The target is subunit IIA of an Enterococcus PTS sugar transporter, part of the bacterial system that couples sugar uptake to phosphorylation. Its site combines helices and loops, with aromatic and aliphatic side chains lying among charged ones.

Target sequence: MHCRLFFTVEKLLTFFKEPLFICDQDFETKEEVLHFLCHCINEQYQMPNNFEALVFEREAFFGTDFLPMVAFPHPNVLIGSETVIAVAHLKKPIFWYKQSVRLVFLLVIAEQDHLKAKSLNDHLIKICTSSEKVNELIATNDFITFIHHLKE

The binder is a helical miniprotein of 73 residues, with this starting sequence: LSEEKKEEIKKSISLFSGEDAELLEKFAEAAIKGHEGDKEAKKEAAKYFDEIRDKGNKIMIVEMMKILFLIYN

This is the structural model for those sequences.
Amino acid sequence: MHCRLFFTVEKLLTFFKEPLFICDQDFETKEEVLHFLCHCINEQYQMPNNFEALVFEREAFFGTDFLPMVAFPHPNVLIGSETVIAVAHLKKPIFWYKQSVRLVFLLVIAEQDHLKAKSLNDHLIKICTSSEKVNELIATNDFITFIHHLKE
Amino acid sequence: LSEEKKEEIKKSISLFSGEDAELLEKFAEAAIKGHEGDKEAKKEAAKYFDEIRDKGNKIMIVEMMKILFLIYN
């Protein structure tokens, strides 16, 4: 039997935190979104002083709007005491790097969660390749319902 | 970059053939060097990233994102 480390999607989705699901803010730019998300994370978790700078540095390399309507900003390194995902559920499209987005997933991965975070990242990317699934996520501004839609 | 991560990158590239595999391999090599501090490789990685996005192949984009995850994490 091929031995693989399997993580249930439900356990992986615990990296999403309700206080970090942002849906009622007026944003005009990518920079406003990133700053706000980093601020919310810093209020909840002890992050190194350069945390926000690392997120902006990665984004400046080439933008993280890899798939239609979605961006995946993240710092250049494994960082912080625990893994969290902050979500900006945008009220209107915001131009990112090559396209406008409605959903922003800021991924902050702690070193001890490397394998779990890889599995979650793979799952999240797969969901976001479906325009139907992305449209369902955009239409939902309730955290619990949003998480339910990520369950496949 | 660990041997396990290098093997995973090779598996991602092996899903493709010909021009697509070559492009994804060039992207991966440039991205690794860029992460290690090579400024010219960063420019090359950004160029290959744009080429892969412009082709519009979502599966190739998914594999590119997996490779980036392995490099940065």

Mainly through its third and fourth helices, the binder meets target residues Phe61, Phe62 and Phe66, a loop bearing Lys98, and a helical stretch including Lys118, Ile125 and Thr129. However plausible they look, all structures and binding effects here are computed, not measured. Each mutant is made from the current lead, initially the starting design, and compared with it. Every change is to the binder.

## Lys58→Ile

Lys58, in the fourth helix, hydrogen-bonds to the backbone of target Thr129. With isoleucine there, the mutant is a poorer predicted binder and is set aside. The model cannot place it reliably, so its contacts are unknown, but a hydrocarbon side chain cannot supply that hydrogen bond.

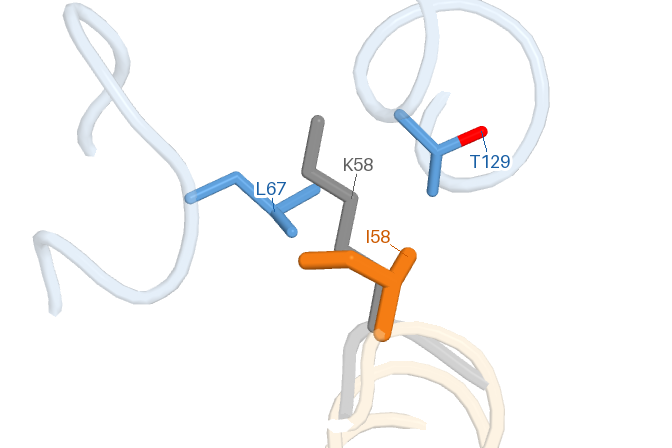
Lys58→Ile laid onto the lead's pose near target Leu67 and Thr129, with the old side chain gray, the new one orange and target residues blue. In every panel, a dashed line is a polar contact in that particular model; a bond that most other predictions lack is treated as absent in the text.

## Lys42→Ile and Ile61→Leu

Lys42, in the third helix, rests against target Phe61, and Ile61, in the fourth, against target Phe66. Changing both leaves predicted binding about the same, and the lead stands. Ile42 keeps its aromatic partner while Leu61 only grazes its own, suggesting some latitude at these positions.

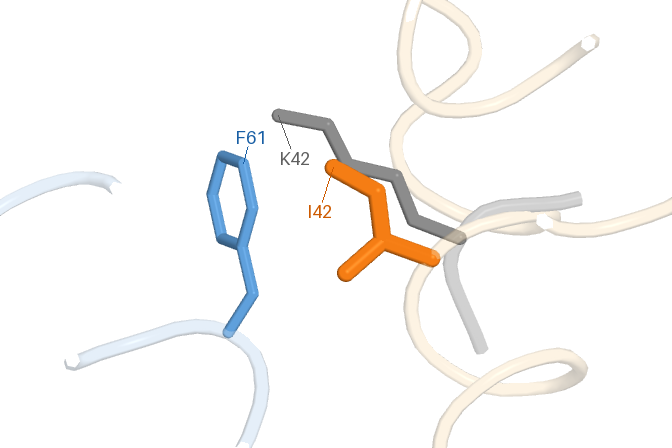
Lys42→Ile beside target Phe61.

## Met65→Arg

Met65, in the fourth helix, nestles among target Phe66, Leu67, Phe72 and Ile125. Arginine is predicted to destabilize the complex and is not kept. No dependable pose emerges, probably because this nonpolar pocket offers little compensation for stripping water from a charge.

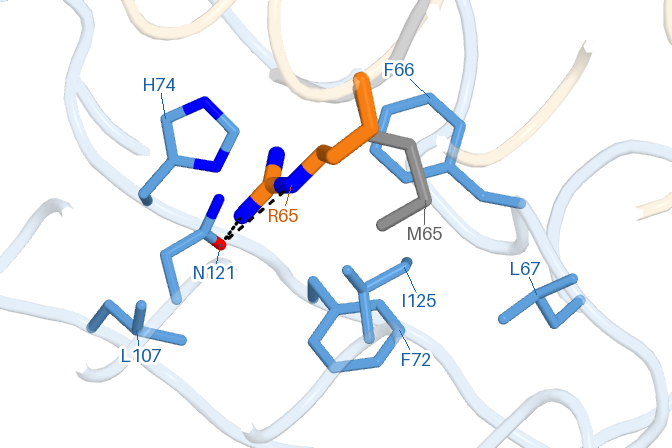
Met65→Arg among target Phe66, Leu67, Phe72 and Ile125.

## Lys58→Tyr and Phe69→Gln

This mutant replaces the lysine bonded to target Thr129 and the fourth-helix ring lying against target Ile109, Ala117, Lys118 and Asn121. By the model it is far less likely to bind, and it is dropped. Its placement is uncertain. Losing a broad nonpolar contact could be costly, but the two changes cannot be judged separately.

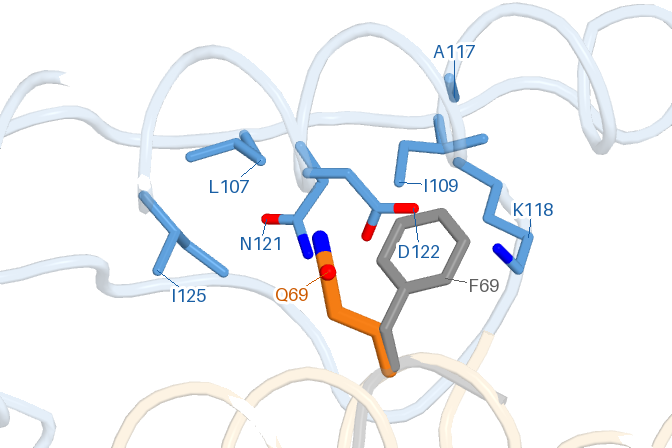
Phe69→Gln laid onto the lead's pose near target Ile109, Ala117, Lys118 and Asn121.

## Tyr72→Phe

At the end of the fourth helix, Tyr72 touches target Arg58, Phe61 and Asn76. Removing its hydroxyl gives a far better predicted binder, which becomes the current lead. The ring keeps those neighbors and adds target His74. A likely reading is that the hydroxyl crowds the site or is buried without a good partner.

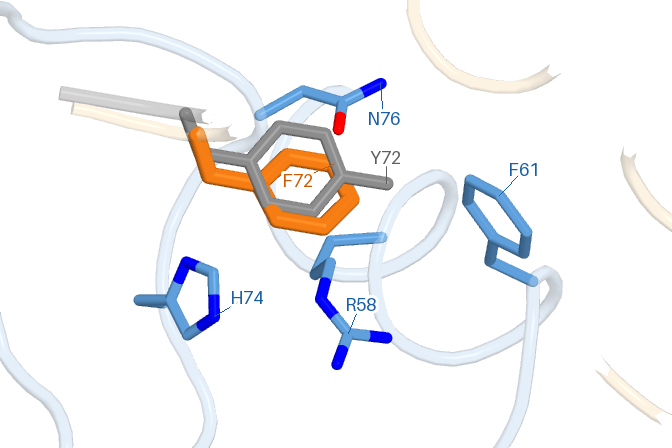
Tyr72→Phe with target Arg58, Phe61, His74 and Asn76.

## Arg53→Lys

Arg53, in the third helix, forms a salt bridge with target Asp65, hydrogen-bonds to its backbone and leans on target Lys98. Lysine is predicted to destabilize the complex greatly, so arginine stays. No reliable pose results. Charge alone seems insufficient: lysine may fail to reproduce arginine's hydrogen bonds while still repelling target Lys98.

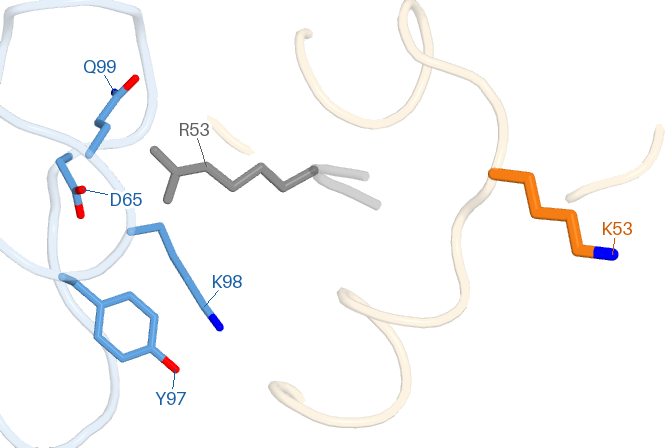
Arg53→Lys laid onto the lead's pose near target Asp65 and Lys98.

## Lys58→Ile alongside binder Phe72

In the current lead, Lys58 both touches target Thr129 and bonds to its backbone. Isoleucine again makes a poorer predicted binder and is discarded. It still touches Thr129, but the hydrogen bond is gone, as are contacts from binder Ile61 to target Phe66 and binder Phe72 to target His74. The bond may help seat the whole helix.

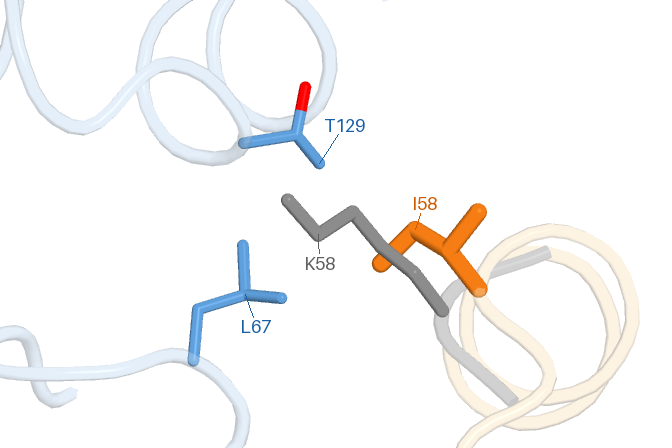
Lys58→Ile with target Leu67 and Thr129.

## Lys42→Arg and Arg53→Met

Lys42 lies against target Phe61, while Arg53 engages target Asp65 and Lys98. Together, the changes are predicted to stabilize the complex greatly, and both are carried forward. Arg42 keeps the ring contact and adds a salt bridge to target Glu57. Met53 gives up the bonds to Asp65 and lies against target Phe66 and Lys98. Binder Ala45, Phe49 and Asp50 gain contacts with target Phe62, Gly63 and Tyr97, respectively. The third helix appears to fit more closely, though neither change can take sole credit.

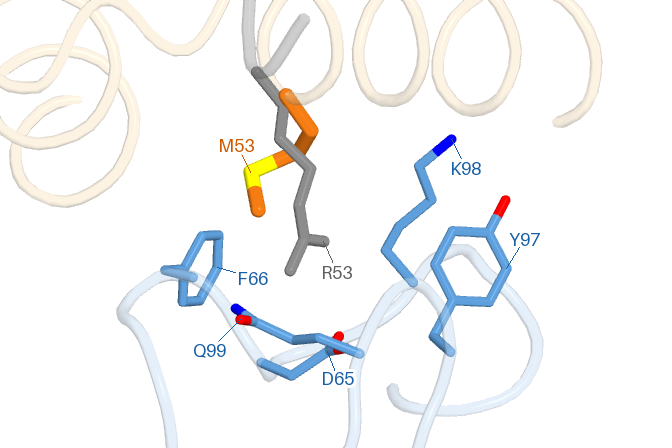
Arg53→Met with target Asp65, Phe66 and Lys98.

## His35→Phe and Phe49→Leu

His35, in the second helix, skims target Phe61 and Asn76; Phe49, in the third, covers target Phe62, Gly63, Phe66 and Tyr97. The mutant is an equivalent predicted binder and is not adopted. Phe35 settles against Asn76, while Leu49 retains only Phe62 and Phe66. Binder Arg42 loses its salt bridge and Ala45 its contacts with target Phe61 and Phe62, so gains and losses may cancel.

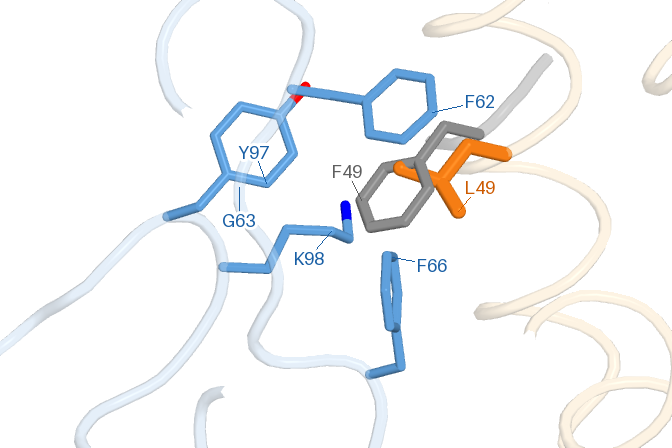
Phe49→Leu with target Phe62, Gly63, Phe66 and Tyr97.

## Ala46→Phe and Met64→Ile

Ala46, in the third helix, just reaches target Phe61, Phe62 and Tyr97, and Met64, in the fourth, contacts target Phe66. The model finds this mutant less likely to bind, and the lead is retained. Ile64 preserves its contact and Phe46 presses on target Phe61 and Phe62. However, binder Arg42 trades its salt bridge for a hydrogen bond to the backbone of target Ala60, and binder Ala45 and Phe49 lose contacts. The added ring may displace the third helix, although its effect is not isolated.

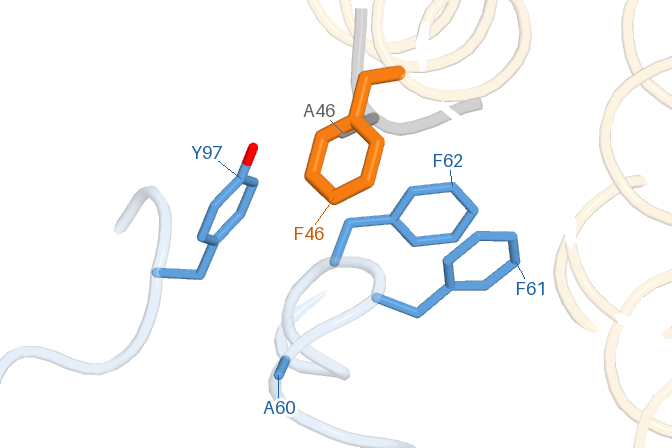
Ala46→Phe with target Ala60, Phe61, Phe62 and Tyr97.

## Asp50→Glu

Asp50, in the third helix, touches and hydrogen-bonds to target Tyr97. Lengthening it leaves the predicted stability essentially unchanged, so aspartate remains. Glu50 keeps these interactions and forms a salt bridge with target Lys98, while binder Lys58 packs less against target Thr129. The new ion pair may gain little over contact with water.

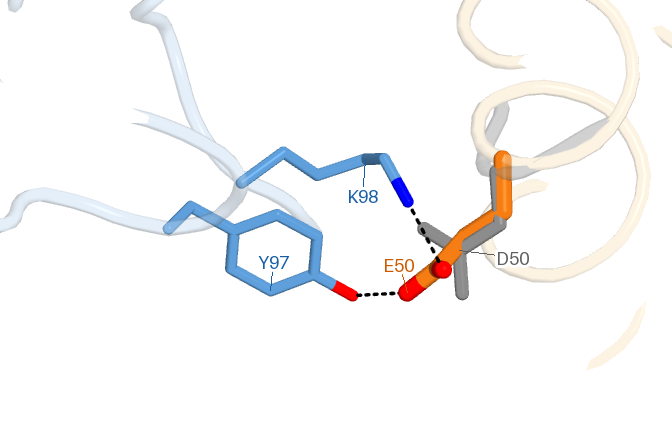
Asp50→Glu with target Tyr97 and Lys98.

## Asp50→Trp

The same partner of target Tyr97 now becomes a large aromatic residue. The result is a far poorer predicted binder, which is rejected. Trp50 contacts target Tyr97 and Lys98 without the hydrogen bond. Binder Ala46 gains target Phe62, but binder Met53 and Ile61 leave target Phe66, and binder Phe49 leaves target Gly63. The bulk probably disturbs the neighboring fit.

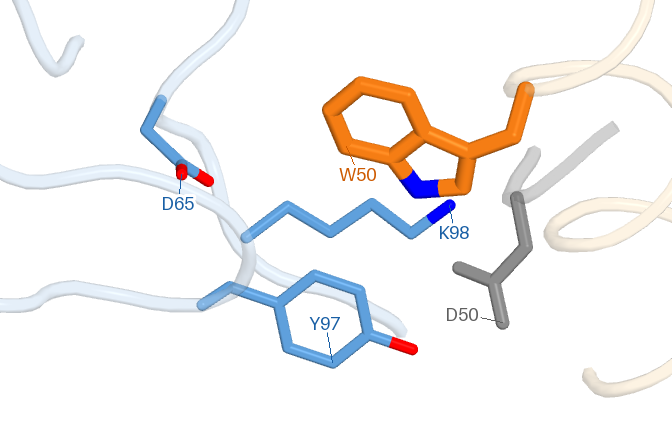
Asp50→Trp with target Asp65, Tyr97 and Lys98.

## Leu68→Ser

Leu68, in the fourth helix, sits against target Phe62 and Phe66. With serine the design is more likely to bind, by the model, and becomes the current lead. Ser68 still touches both rings and hydrogen-bonds to target Arg58. Binder Phe69 gains target Phe72, Leu107 and Ile125, while binder Ala45, Lys58 and Val62 lose some packing. A small polar residue may both satisfy the arginine and let the helix settle differently.

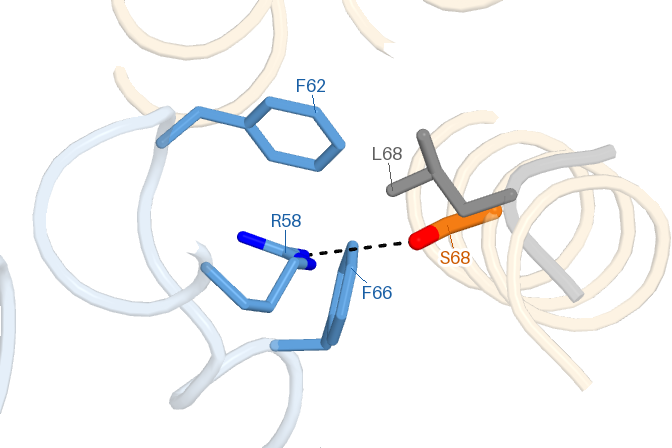
Leu68→Ser with target Arg58, Phe62 and Phe66.

## Phe49→Ser

Phe49 spans target Phe62, Gly63, Phe66 and Tyr97. Serine makes no appreciable difference to predicted binding and is not retained. Of those partners it keeps only Phe62, and binder Ser68 loses target Phe66. New contacts from binder Ala45, Val62 and Asn73 to target Phe62, Ile125 and His74, respectively, may compensate.

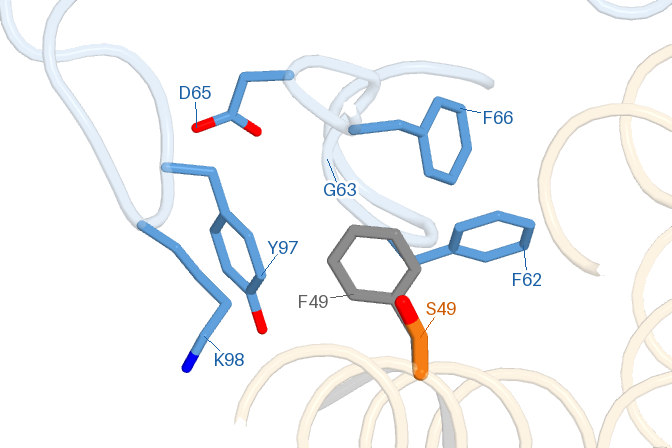
Phe49→Ser with target Phe62, Gly63, Phe66 and Tyr97.

## Asp50→Ser and Asp54→Glu

In the third helix, Asp50 bonds to target Tyr97 and touches target Lys98, with which binder Asp54 forms a salt bridge. The model rates the mutant about as likely to bind, leaving the lead in place. Ser50 hardly reaches either residue and Glu54 has no lasting partner, while binder Ala45 gains target Phe62 and binder Phe49 gains target Lys98. These polar links appear dispensable.

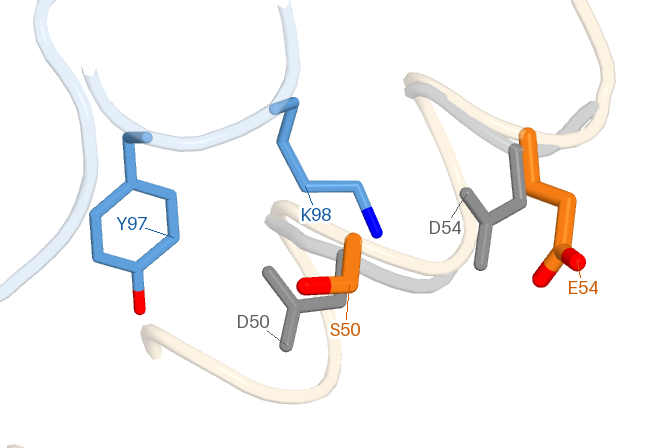
Asp50→Ser and Asp54→Glu with target Tyr97 and Lys98.

## His35→Lys

In the current lead, His35 hydrogen-bonds to the backbone of target Asn76. Lysine is predicted neither to stabilize nor to destabilize the complex, and histidine stays. Lys35 only brushes target Phe61 and Asn76; binder Phe72 loses target His74, and binder Ala45 gains target Phe62. The hydrogen bond probably contributes little.

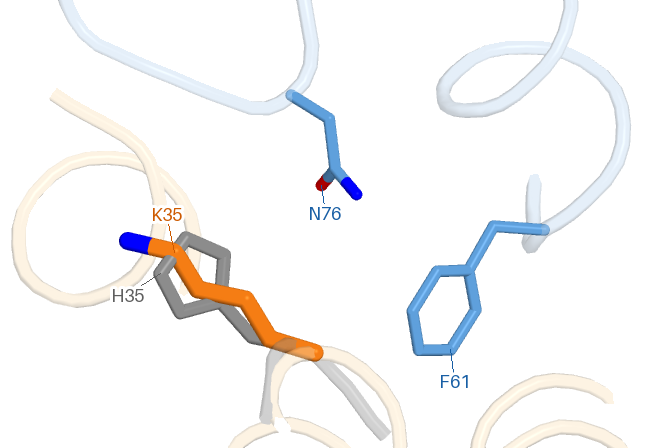
His35→Lys with target Phe61 and Asn76.

## Met64→Gln

Met64 lies against target Phe66. The glutamine mutant is a comparable predicted binder and does not replace the lead. Gln64 maintains the contact, and binder Ala45 gains target Phe62. Reaching the ring apparently does not require a nonpolar side chain here.

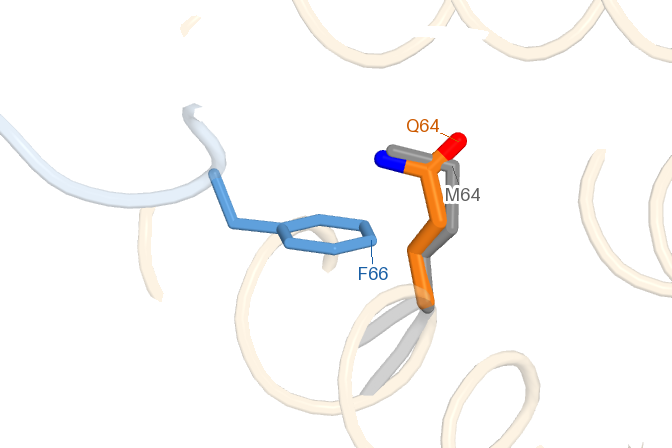
Met64→Gln beside target Phe66.

## Met53→Lys

Met53 contacts target Phe66 and Lys98. With lysine, binding is far less likely by the model, so methionine is kept. The mutant cannot be positioned with confidence. As when it replaces arginine, lysine probably brings a positive charge near target Lys98 without adequate compensating bonds.

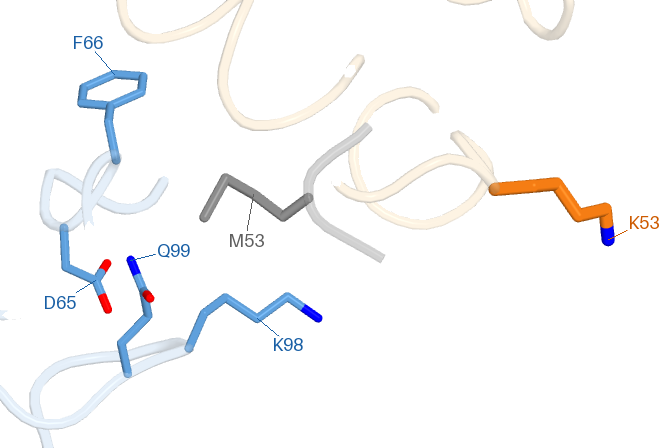
Met53→Lys laid onto the lead's pose near target Asp65, Phe66 and Lys98.

## Leu70→Asp

Leu70, in the fourth helix, makes only glancing contact with target Lys118. Predicted stability holds level with aspartate, and the lead is unchanged. Asp70 forms a salt bridge with that lysine, and binder Ala45 and Val62 regain contacts, but binder Phe69 exchanges target Phe72, Leu107 and Ile125 for Ala117. The lost packing may offset the ion pair.

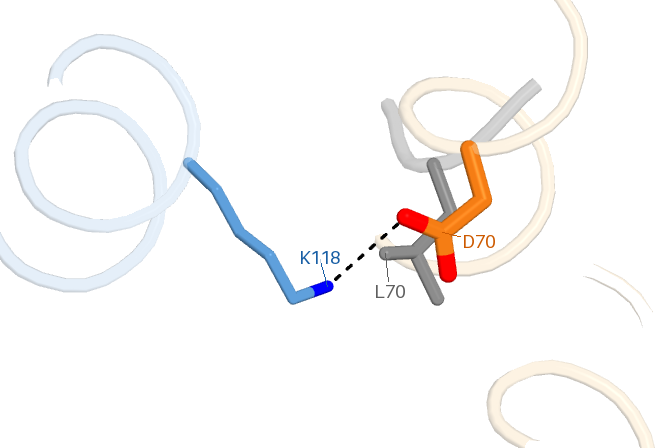
Leu70→Asp beside target Lys118.

## What the predictions favor

The best design of the series carries Lys42→Arg, Arg53→Met, Leu68→Ser and Tyr72→Phe. It is a far better predicted binder than the start, and its interface is modelled with confidence.

Final sequence: LSEEKKEEIKKSISLFSGEDAELLEKFAEAAIKGHEGDKEARKEAAKYFDEIMDKGNKIMIVEMMKISFLIFN

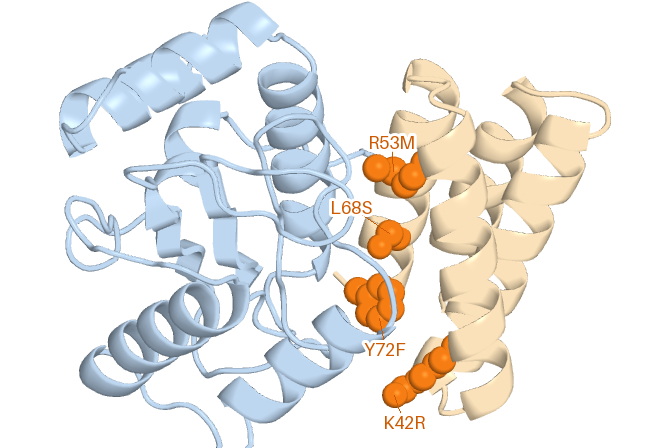
The final complex, with the target pale blue, the binder pale orange and side chains that differ from the start as orange spheres.

On the binder's fourth helix, the predictions favor nonpolar packing combined with well-placed hydrogen bonds. Met65 fills the pocket formed by target Phe66, Leu67, Phe72 and Ile125, and binder Phe69 covers the adjoining patch, though its contribution is never isolated. Position 72 does best with a ring lacking the hydroxyl, position 68 with a small polar partner for target Arg58, and position 58 with a lysine reaching the backbone of target Thr129.

On the third helix, the favored pair is Arg42, bridging to target Glu57, and Met53, lying against target Phe66 and Lys98. Binder positions 35, 49, 54, 64 and 70 appear more permissive, and an extra salt bridge does not by itself improve predicted binding. The predictions argue against lysine at 53, arginine at 65, isoleucine at 58 and tryptophan at 50, and, less certainly because they come with other changes, against a large ring at 46 or glutamine at 69.